# A helical minibinder against a GntR-family regulatory protein

The binder covered one side of a long helical stretch near the C-terminus of the target, a GntR-family regulatory protein from Actinomycetes. Leucines, isoleucines and alanines recur along this surface, interspersed with charged and polar residues.

Target sequence: MLFTATEAELTSNEARPMYRRLADDLRGQITRGDLPVGGELPSTSRLMESYGVSITVVRAAVRELRSEGVVVGQPGKGVYVQRVPESPADSDDYAEIKQQIDTLRDALQDAVQELDQRLSRLEQSVDQDRPNE

Starting binder, 84 residues: PSPIQEKELRKENKEIFKIADKAQKLLEKMLKLYILLRKKYENAPTDDKKKDKERLKKIKRAQKSIDIDKESIQVMKDLKEALQ

Here is the predicted structure of the unmutated complex.
Amino acid sequence: MLFTATEAELTSNEARPMYRRLADDLRGQITRGDLPVGGELPSTSRLMESYGVSITVVRAAVRELRSEGVVVGQPGKGVYVQRVPESPADSDDYAEIKQQIDTLRDALQDAVQELDQRLSRLEQSVDQDRPNE
Amino acid sequence: PSPIQEKELRKENKEIFKIADKAQKLLEKMLKLYILLRKKYENAPTDDKKKDKERLKKIKRAQKSIDIDKESIQVMKDLKEALQ
Repeated sequence: MLFTATEAELTSNEARPMYRRLADDLRGQITRGDLPVGGELPSTSRLMESYGVSITVVRAAVRELRSEGVVVGQPGKGVYVQRVPESPADSDDYAEIKQQIDTLRDALQDAVQELDQRLSRLEQSVDQDRPNE
Repeated sequence: PSPIQEKELRKENKEIFKIADKAQKLLEKMLKLYILLRKKYENAPTDDKKKDKERLKKIKRAQKSIDIDKESIQVMKDLKEALQ
């Protein structure tokens, strides 16, 4: 069963995107030491399962933490905690918002491309059935 | 059209409706985010004249994106209605 981030986001907290809630929770775990510096974050699959979110949401949350310098990815390995966040309450919401917009734009482009293809095929079928318009 | 062609058209209309609905929902999420982004820039004036000028440009760009998304949402709604 695939979830969209917006379905989970719309249940009780529509002003806070789901990837931000995930990023905030991970920041809290790092701050508390539940995820120590030098330790590895849970895998993308584990995060999707644990939080009930899509891969798109997990990638957006991790990208935000990476842009803050809190985590770092290592090729062929995983994502590791690099440093403790300076303040979870002072995080730069602009990066979170822009990253979520980029994710939605990619999904929208795919949907619009498929829509254009199907509409073109449908218009050709209708034109063939209406010879003297 | 023939009964077979009518069935194929109804099936294709149903699929197009589903994709338009998905696009509409994506656009609605993007609209909310651009509105949030505009509000955050509006609420963050600064004494640095260069930074404040850039802030005002970002507000204008966010508003343009809001206007475009509202129009695109209406296009999707109109398409869905036409596919009834």

The surface ran from target D90 to L122. All structures and outcomes below were computed, and none came from an assay. In each round a script mutated the working design, meaning the best binder so far, and the variant was compared with it.

## The C-terminal end of helix 1

Round 1 made L37V in the binder's first helix, and predicted affinity stayed about the same. Neither the starting binder nor the variant could be placed reliably on the target, so there were no contacts to compare. The starting sequence remained the working design.

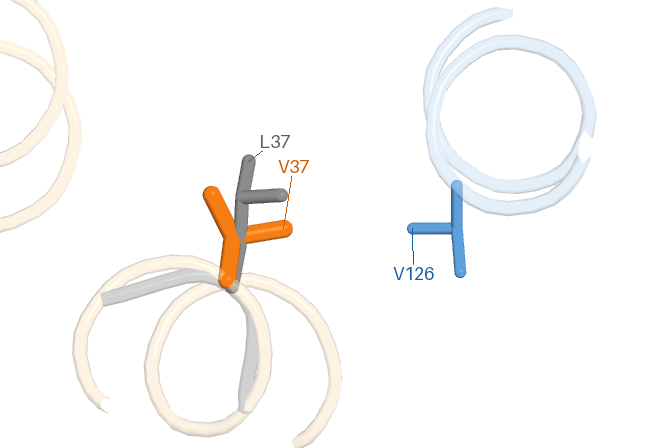
L37V near target V126, with the old side chain in gray, the new one in orange and target residues in blue. Throughout, dashed lines are the polar contacts of just the one model drawn; the text goes by what most predictions agree on, which may be fewer bonds.

Round 2 introduced Y41A, one turn further along, which was predicted to boost binding greatly. The binder now had a defined position on the target, although A41 itself made no lasting contact. The bulky tyrosine may have obstructed docking or favored another arrangement of the binder's helices, but the contacts did not settle this. Y41A was carried forward.

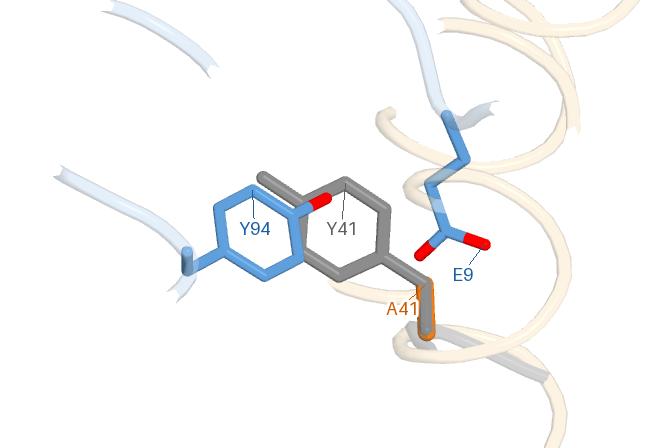
Y41A with target E9 and Y94.

## The face and flanks of helix 1

With I16N in round 3, predicted affinity decreased sharply. Binder I16 had rested against target R118 and L119, and the variant could not be docked with any certainty. Asparagine is polar and a poorer helix former, so it probably could not replace isoleucine against a leucine and the hydrocarbon stem of an arginine.

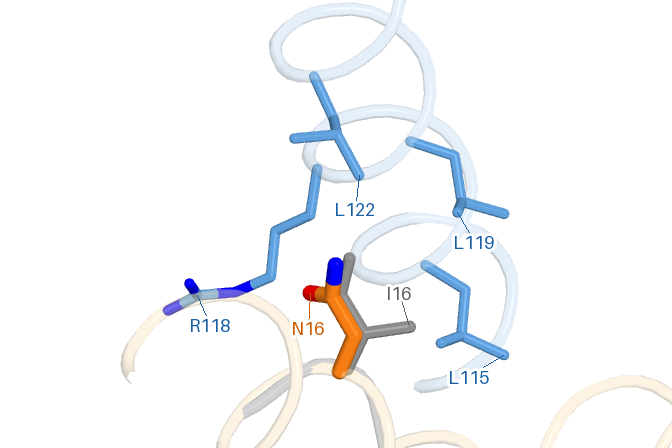
I16N with target L115, R118, L119 and L122.

Round 4 tested L36N, and predicted binding was weaker. Binder L36 had leaned on target I97, whereas the asparagine only grazed it and the binder shifted. This end of the interface also appeared to prefer a nonpolar side chain, though the penalty was smaller than at position 16. The leucine stayed.

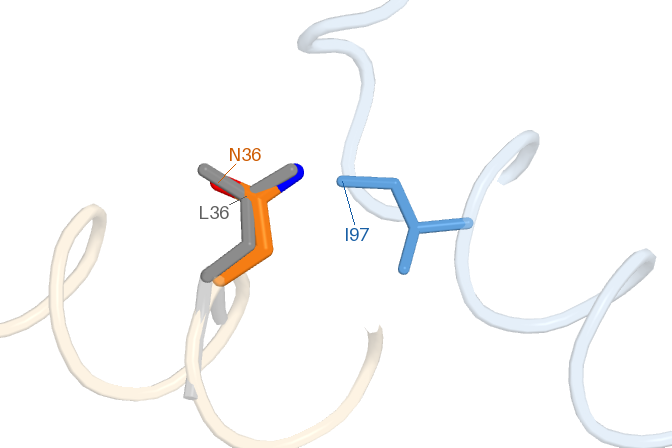
L36N with target I97.

N13F, in round 5, scored far below the working design. Binder N13 had just brushed target L122, but F13 lay against target I101, about six helical turns away. In this altered pose, binder I16 lost target R118, binder I19 lost target A111, and binder M30 lost target L108. The exposed aromatic ring seemed to favor a different docking arrangement, at the expense of established contacts.

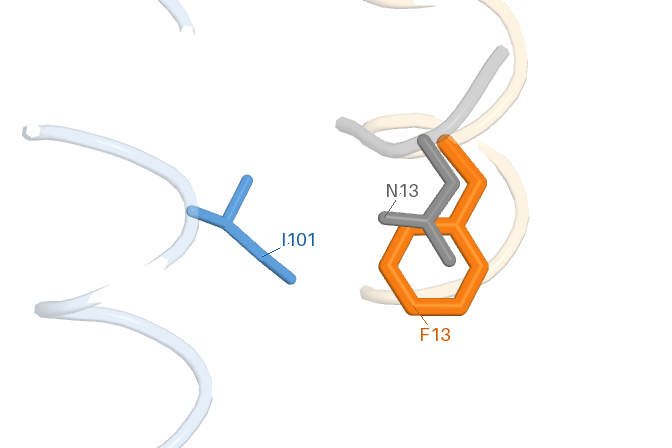
N13F with target I101.

Round 6 combined L33F/R38K, and predicted affinity fell steeply. Binder L33 had nestled among target I97, Q100 and I101, while binder R38 had no persistent partner on the target. The variant had no dependable binding position. Phenylalanine might have crowded the leucine's site, but this round could not separate the two mutations, and neither was kept.

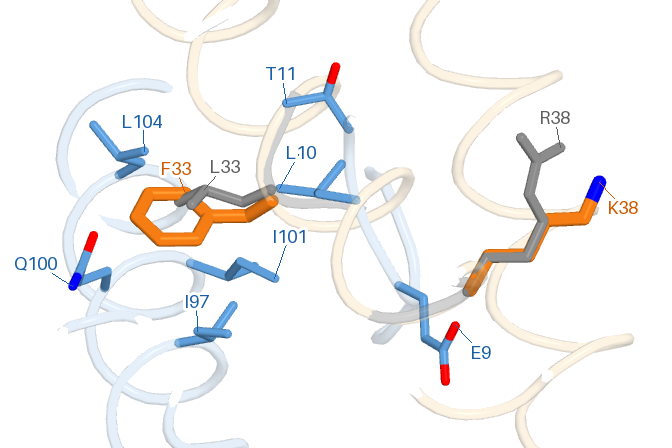
L33F/R38K with target E9, L10, T11, I97, Q100, I101 and L104.

The pair in round 7, E12H/I19L, was predicted to diminish binding severely. Binder E12 had formed a salt bridge with target R118, and binder I19 had fitted against target A111, E114, L115 and R118. The variant's placement became uncertain. Histidine lacks the negative charge that pairs with arginine, and leucine branches at a different carbon from isoleucine, so either change could have been responsible.

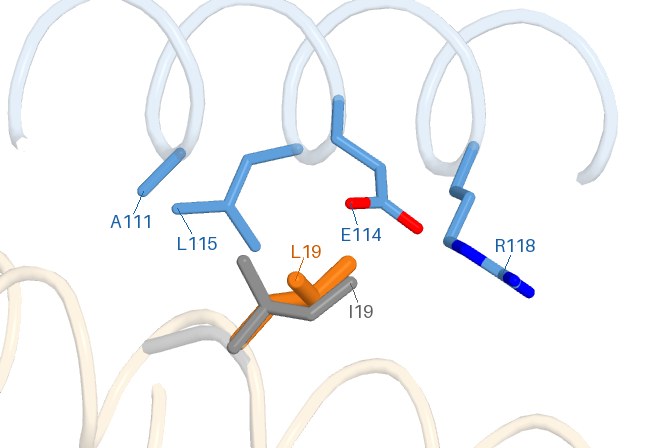
I19L with target A111, E114, L115 and R118.

Round 8 took R38K alone, and predicted binding was again much weaker. The variant could not be positioned reliably, even though the charge was preserved and binder R38 had made no steady contact with the target. The contacts did not explain this loss. Since R38K was enough to cause it, round 6 was no evidence against L33F itself. The working design still carried only Y41A.

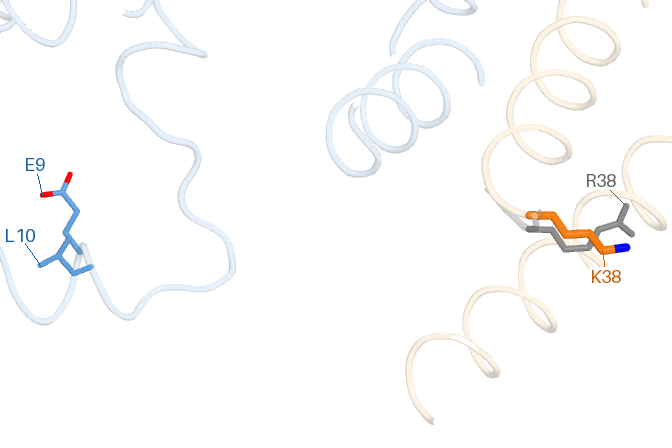
R38K with target E9 and L10.

## The binder's N-terminus and helix 2

In round 9, P3K/K58R increased predicted affinity. Binder position 3 had no regular contact with the target as either proline or lysine. In helix 2, binder R58 lay against target Y94, as K58 had, and the overall pose moved. Arginine's flat guanidinium group can sit well on an aromatic ring, and replacing proline may have altered the start of helix 1, but neither mutation was tested alone. Both entered the working design.

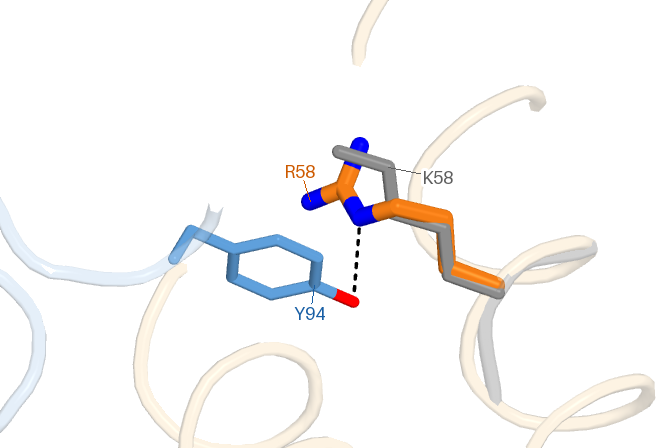
K58R with target Y94.

## The side facing target I97 to L119

Round 10 made A23R, which scored well below the new working design, a large drop. Binder A23 in helix 1 had lightly touched target L108 and A111, and with arginine there was no trustworthy pose. The alanine's faint contact probably reflected a small side chain in a tight, nonpolar space, where a long charged one would not fit.

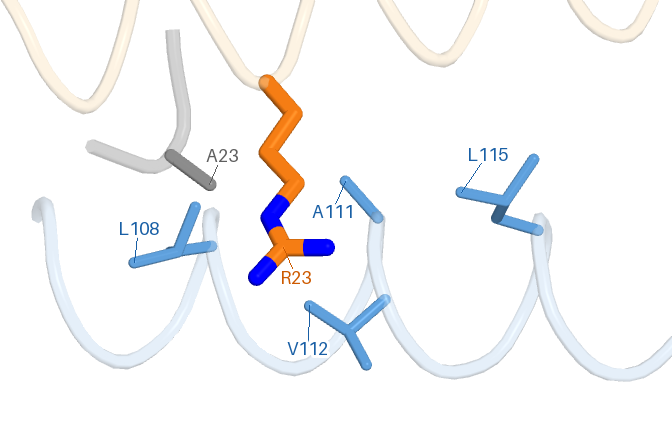
A23R with target L108, A111, V112 and L115.

I16N returned in round 11, now on top of P3K/K58R, and once more predicted affinity decreased heavily. Binder I16 had still been in contact with target R118 and L119, and the asparagine variant again lacked a defined position. The gain from round 9 had not made this hydrophobic contact dispensable.

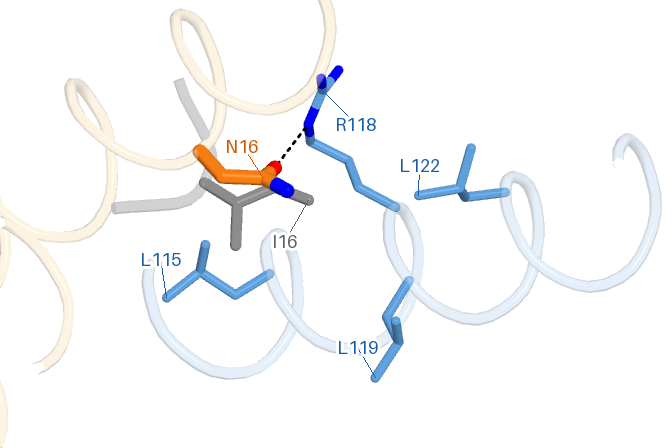
I16N with target L115, R118, L119 and L122.

For A20F, in round 12, predicted binding was far weaker. Binder A20 had sat directly against target L115, and the variant could not be docked convincingly. Phenylalanine is also nonpolar, so size was the likely problem. As at position 23, alanine seemed to let the helices approach closely.

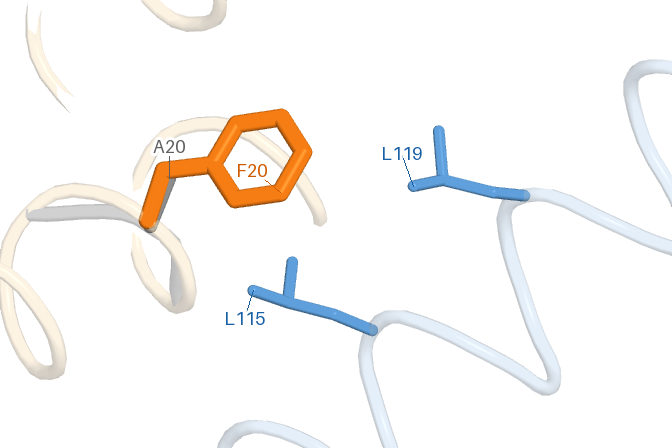
A20F with target L115 and L119.

Round 13 paired L27F/L33V and was predicted to diminish binding greatly. Binder L27 had contacted target L108, and binder L33 had covered target I97, Q100 and I101. No reliable pose remained. The larger ring at 27 could have crowded the interface, or the shorter valine at 33 could have left a gap. Their effects could not be told apart, and both leucines were retained.

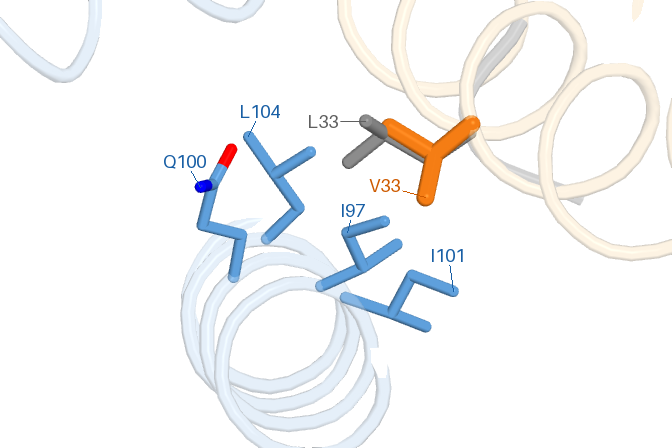
L33V with target I97, Q100, I101 and L104.

E12I/Y34L, in round 14, brought another large decrease in predicted affinity. Binder E12 had paired with target R118, while binder Y34 had rested on target I101 and hydrogen-bonded to target R105. Neither new side chain could make those polar interactions, and the variant's position was unresolved. Both variants lacking E12 had now fared badly, which was consistent with a useful salt bridge, but each carried a second mutation.

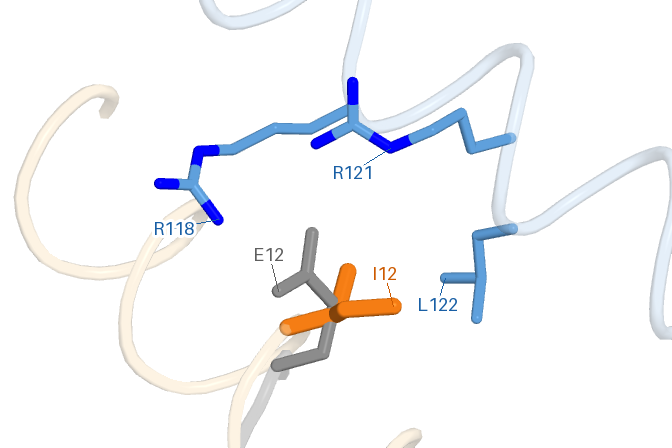
E12I with target R118, R121 and L122.

## The middle of helix 1 and the start of helix 2

Round 15 introduced M30I, and predicted binding was stronger. Binder M30 had reached target L104, R105 and L108, while the shorter isoleucine kept only L104 and R105. As the pose adjusted, target R105 lost its hydrogen bond to binder Y34 and gained a salt bridge with D69 in the binder's second helix. The more rigid, branched side chain may have seated the binder better despite its shorter reach. M30I joined the working design.

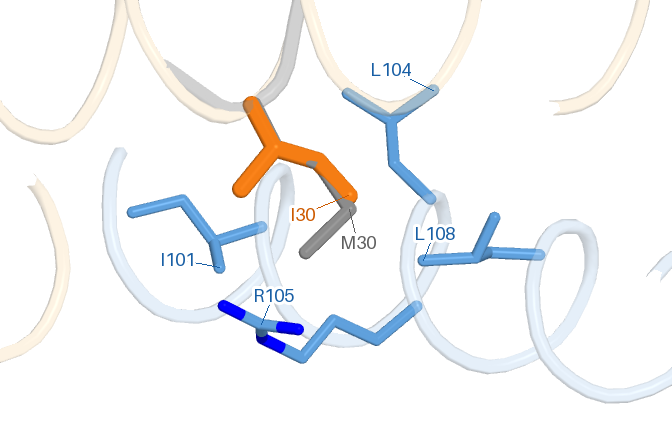
M30I with target I101, L104, R105 and L108.

With D52E in round 16, predicted affinity was essentially unchanged. Binder position 52, in helix 2, made no sustained contact with the target as either acid. The pose nevertheless shifted, and the salt bridge between binder D69 and target R105 disappeared. Its loss at no clear cost suggested that this bridge was not the whole reason for the gain in round 15. D52E was not kept.

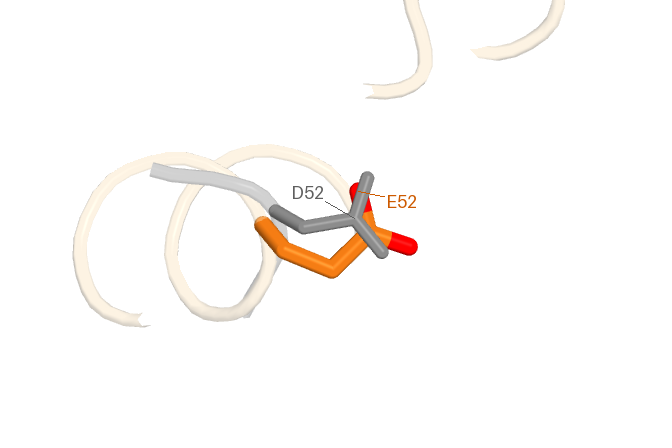
D52E, with no target residue close enough to be drawn.

## The complete interface

The best design came from round 15 and carried P3K/M30I/Y41A/K58R. It scored far above the starting binder, and its interface was modelled with confidence.

Final binder: PSKIQEKELRKENKEIFKIADKAQKLLEKILKLYILLRKKAENAPTDDKKKDKERLKRIKRAQKSIDIDKESIQVMKDLKEALQ

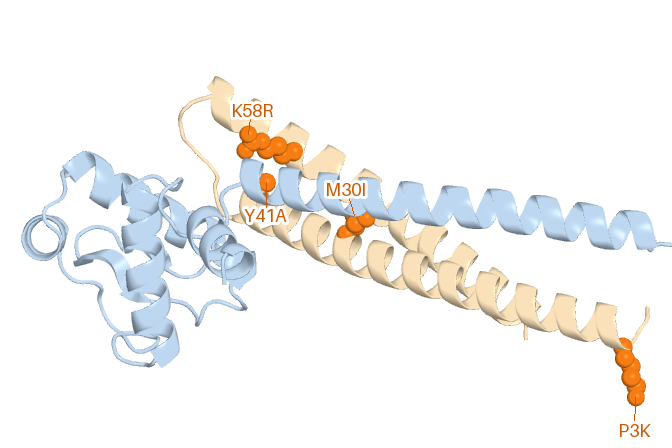
The final complex, with the target in pale blue, the binder in pale orange and the side chains that differ from the start as orange spheres.

The predictions favored a long, closely fitted nonpolar face on binder helix 1. At one end, binder I16, I19 and A20 covered the target from A111 to L119. In the middle, binder L26, L27, K29 and I30 met target L104, R105, A107 and L108. At the other end, binder L33, Y34, L36, L37 and K40 covered the patch formed by target Y94, I97, K98, Q100 and I101. Helix 2 added binder R58 against target Y94, and binder M76 and L79 around target L115 and L119, although those last two positions were never varied.

The single mutations pointed to hydrophobic side chains at binder positions 16 and 36, small ones at 20 and 23, isoleucine over methionine at 30, and alanine over tyrosine at 41. Acidic binder residues complemented the target's arginines, E12 at R118 and D69 at R105, though the evidence for E12 was indirect and the D69 bridge appeared dispensable. The predictions argued against asparagine on the nonpolar face, bulk where the helices approached closely, an aromatic ring at binder position 13, and even a conservative swap of binder R38 for lysine.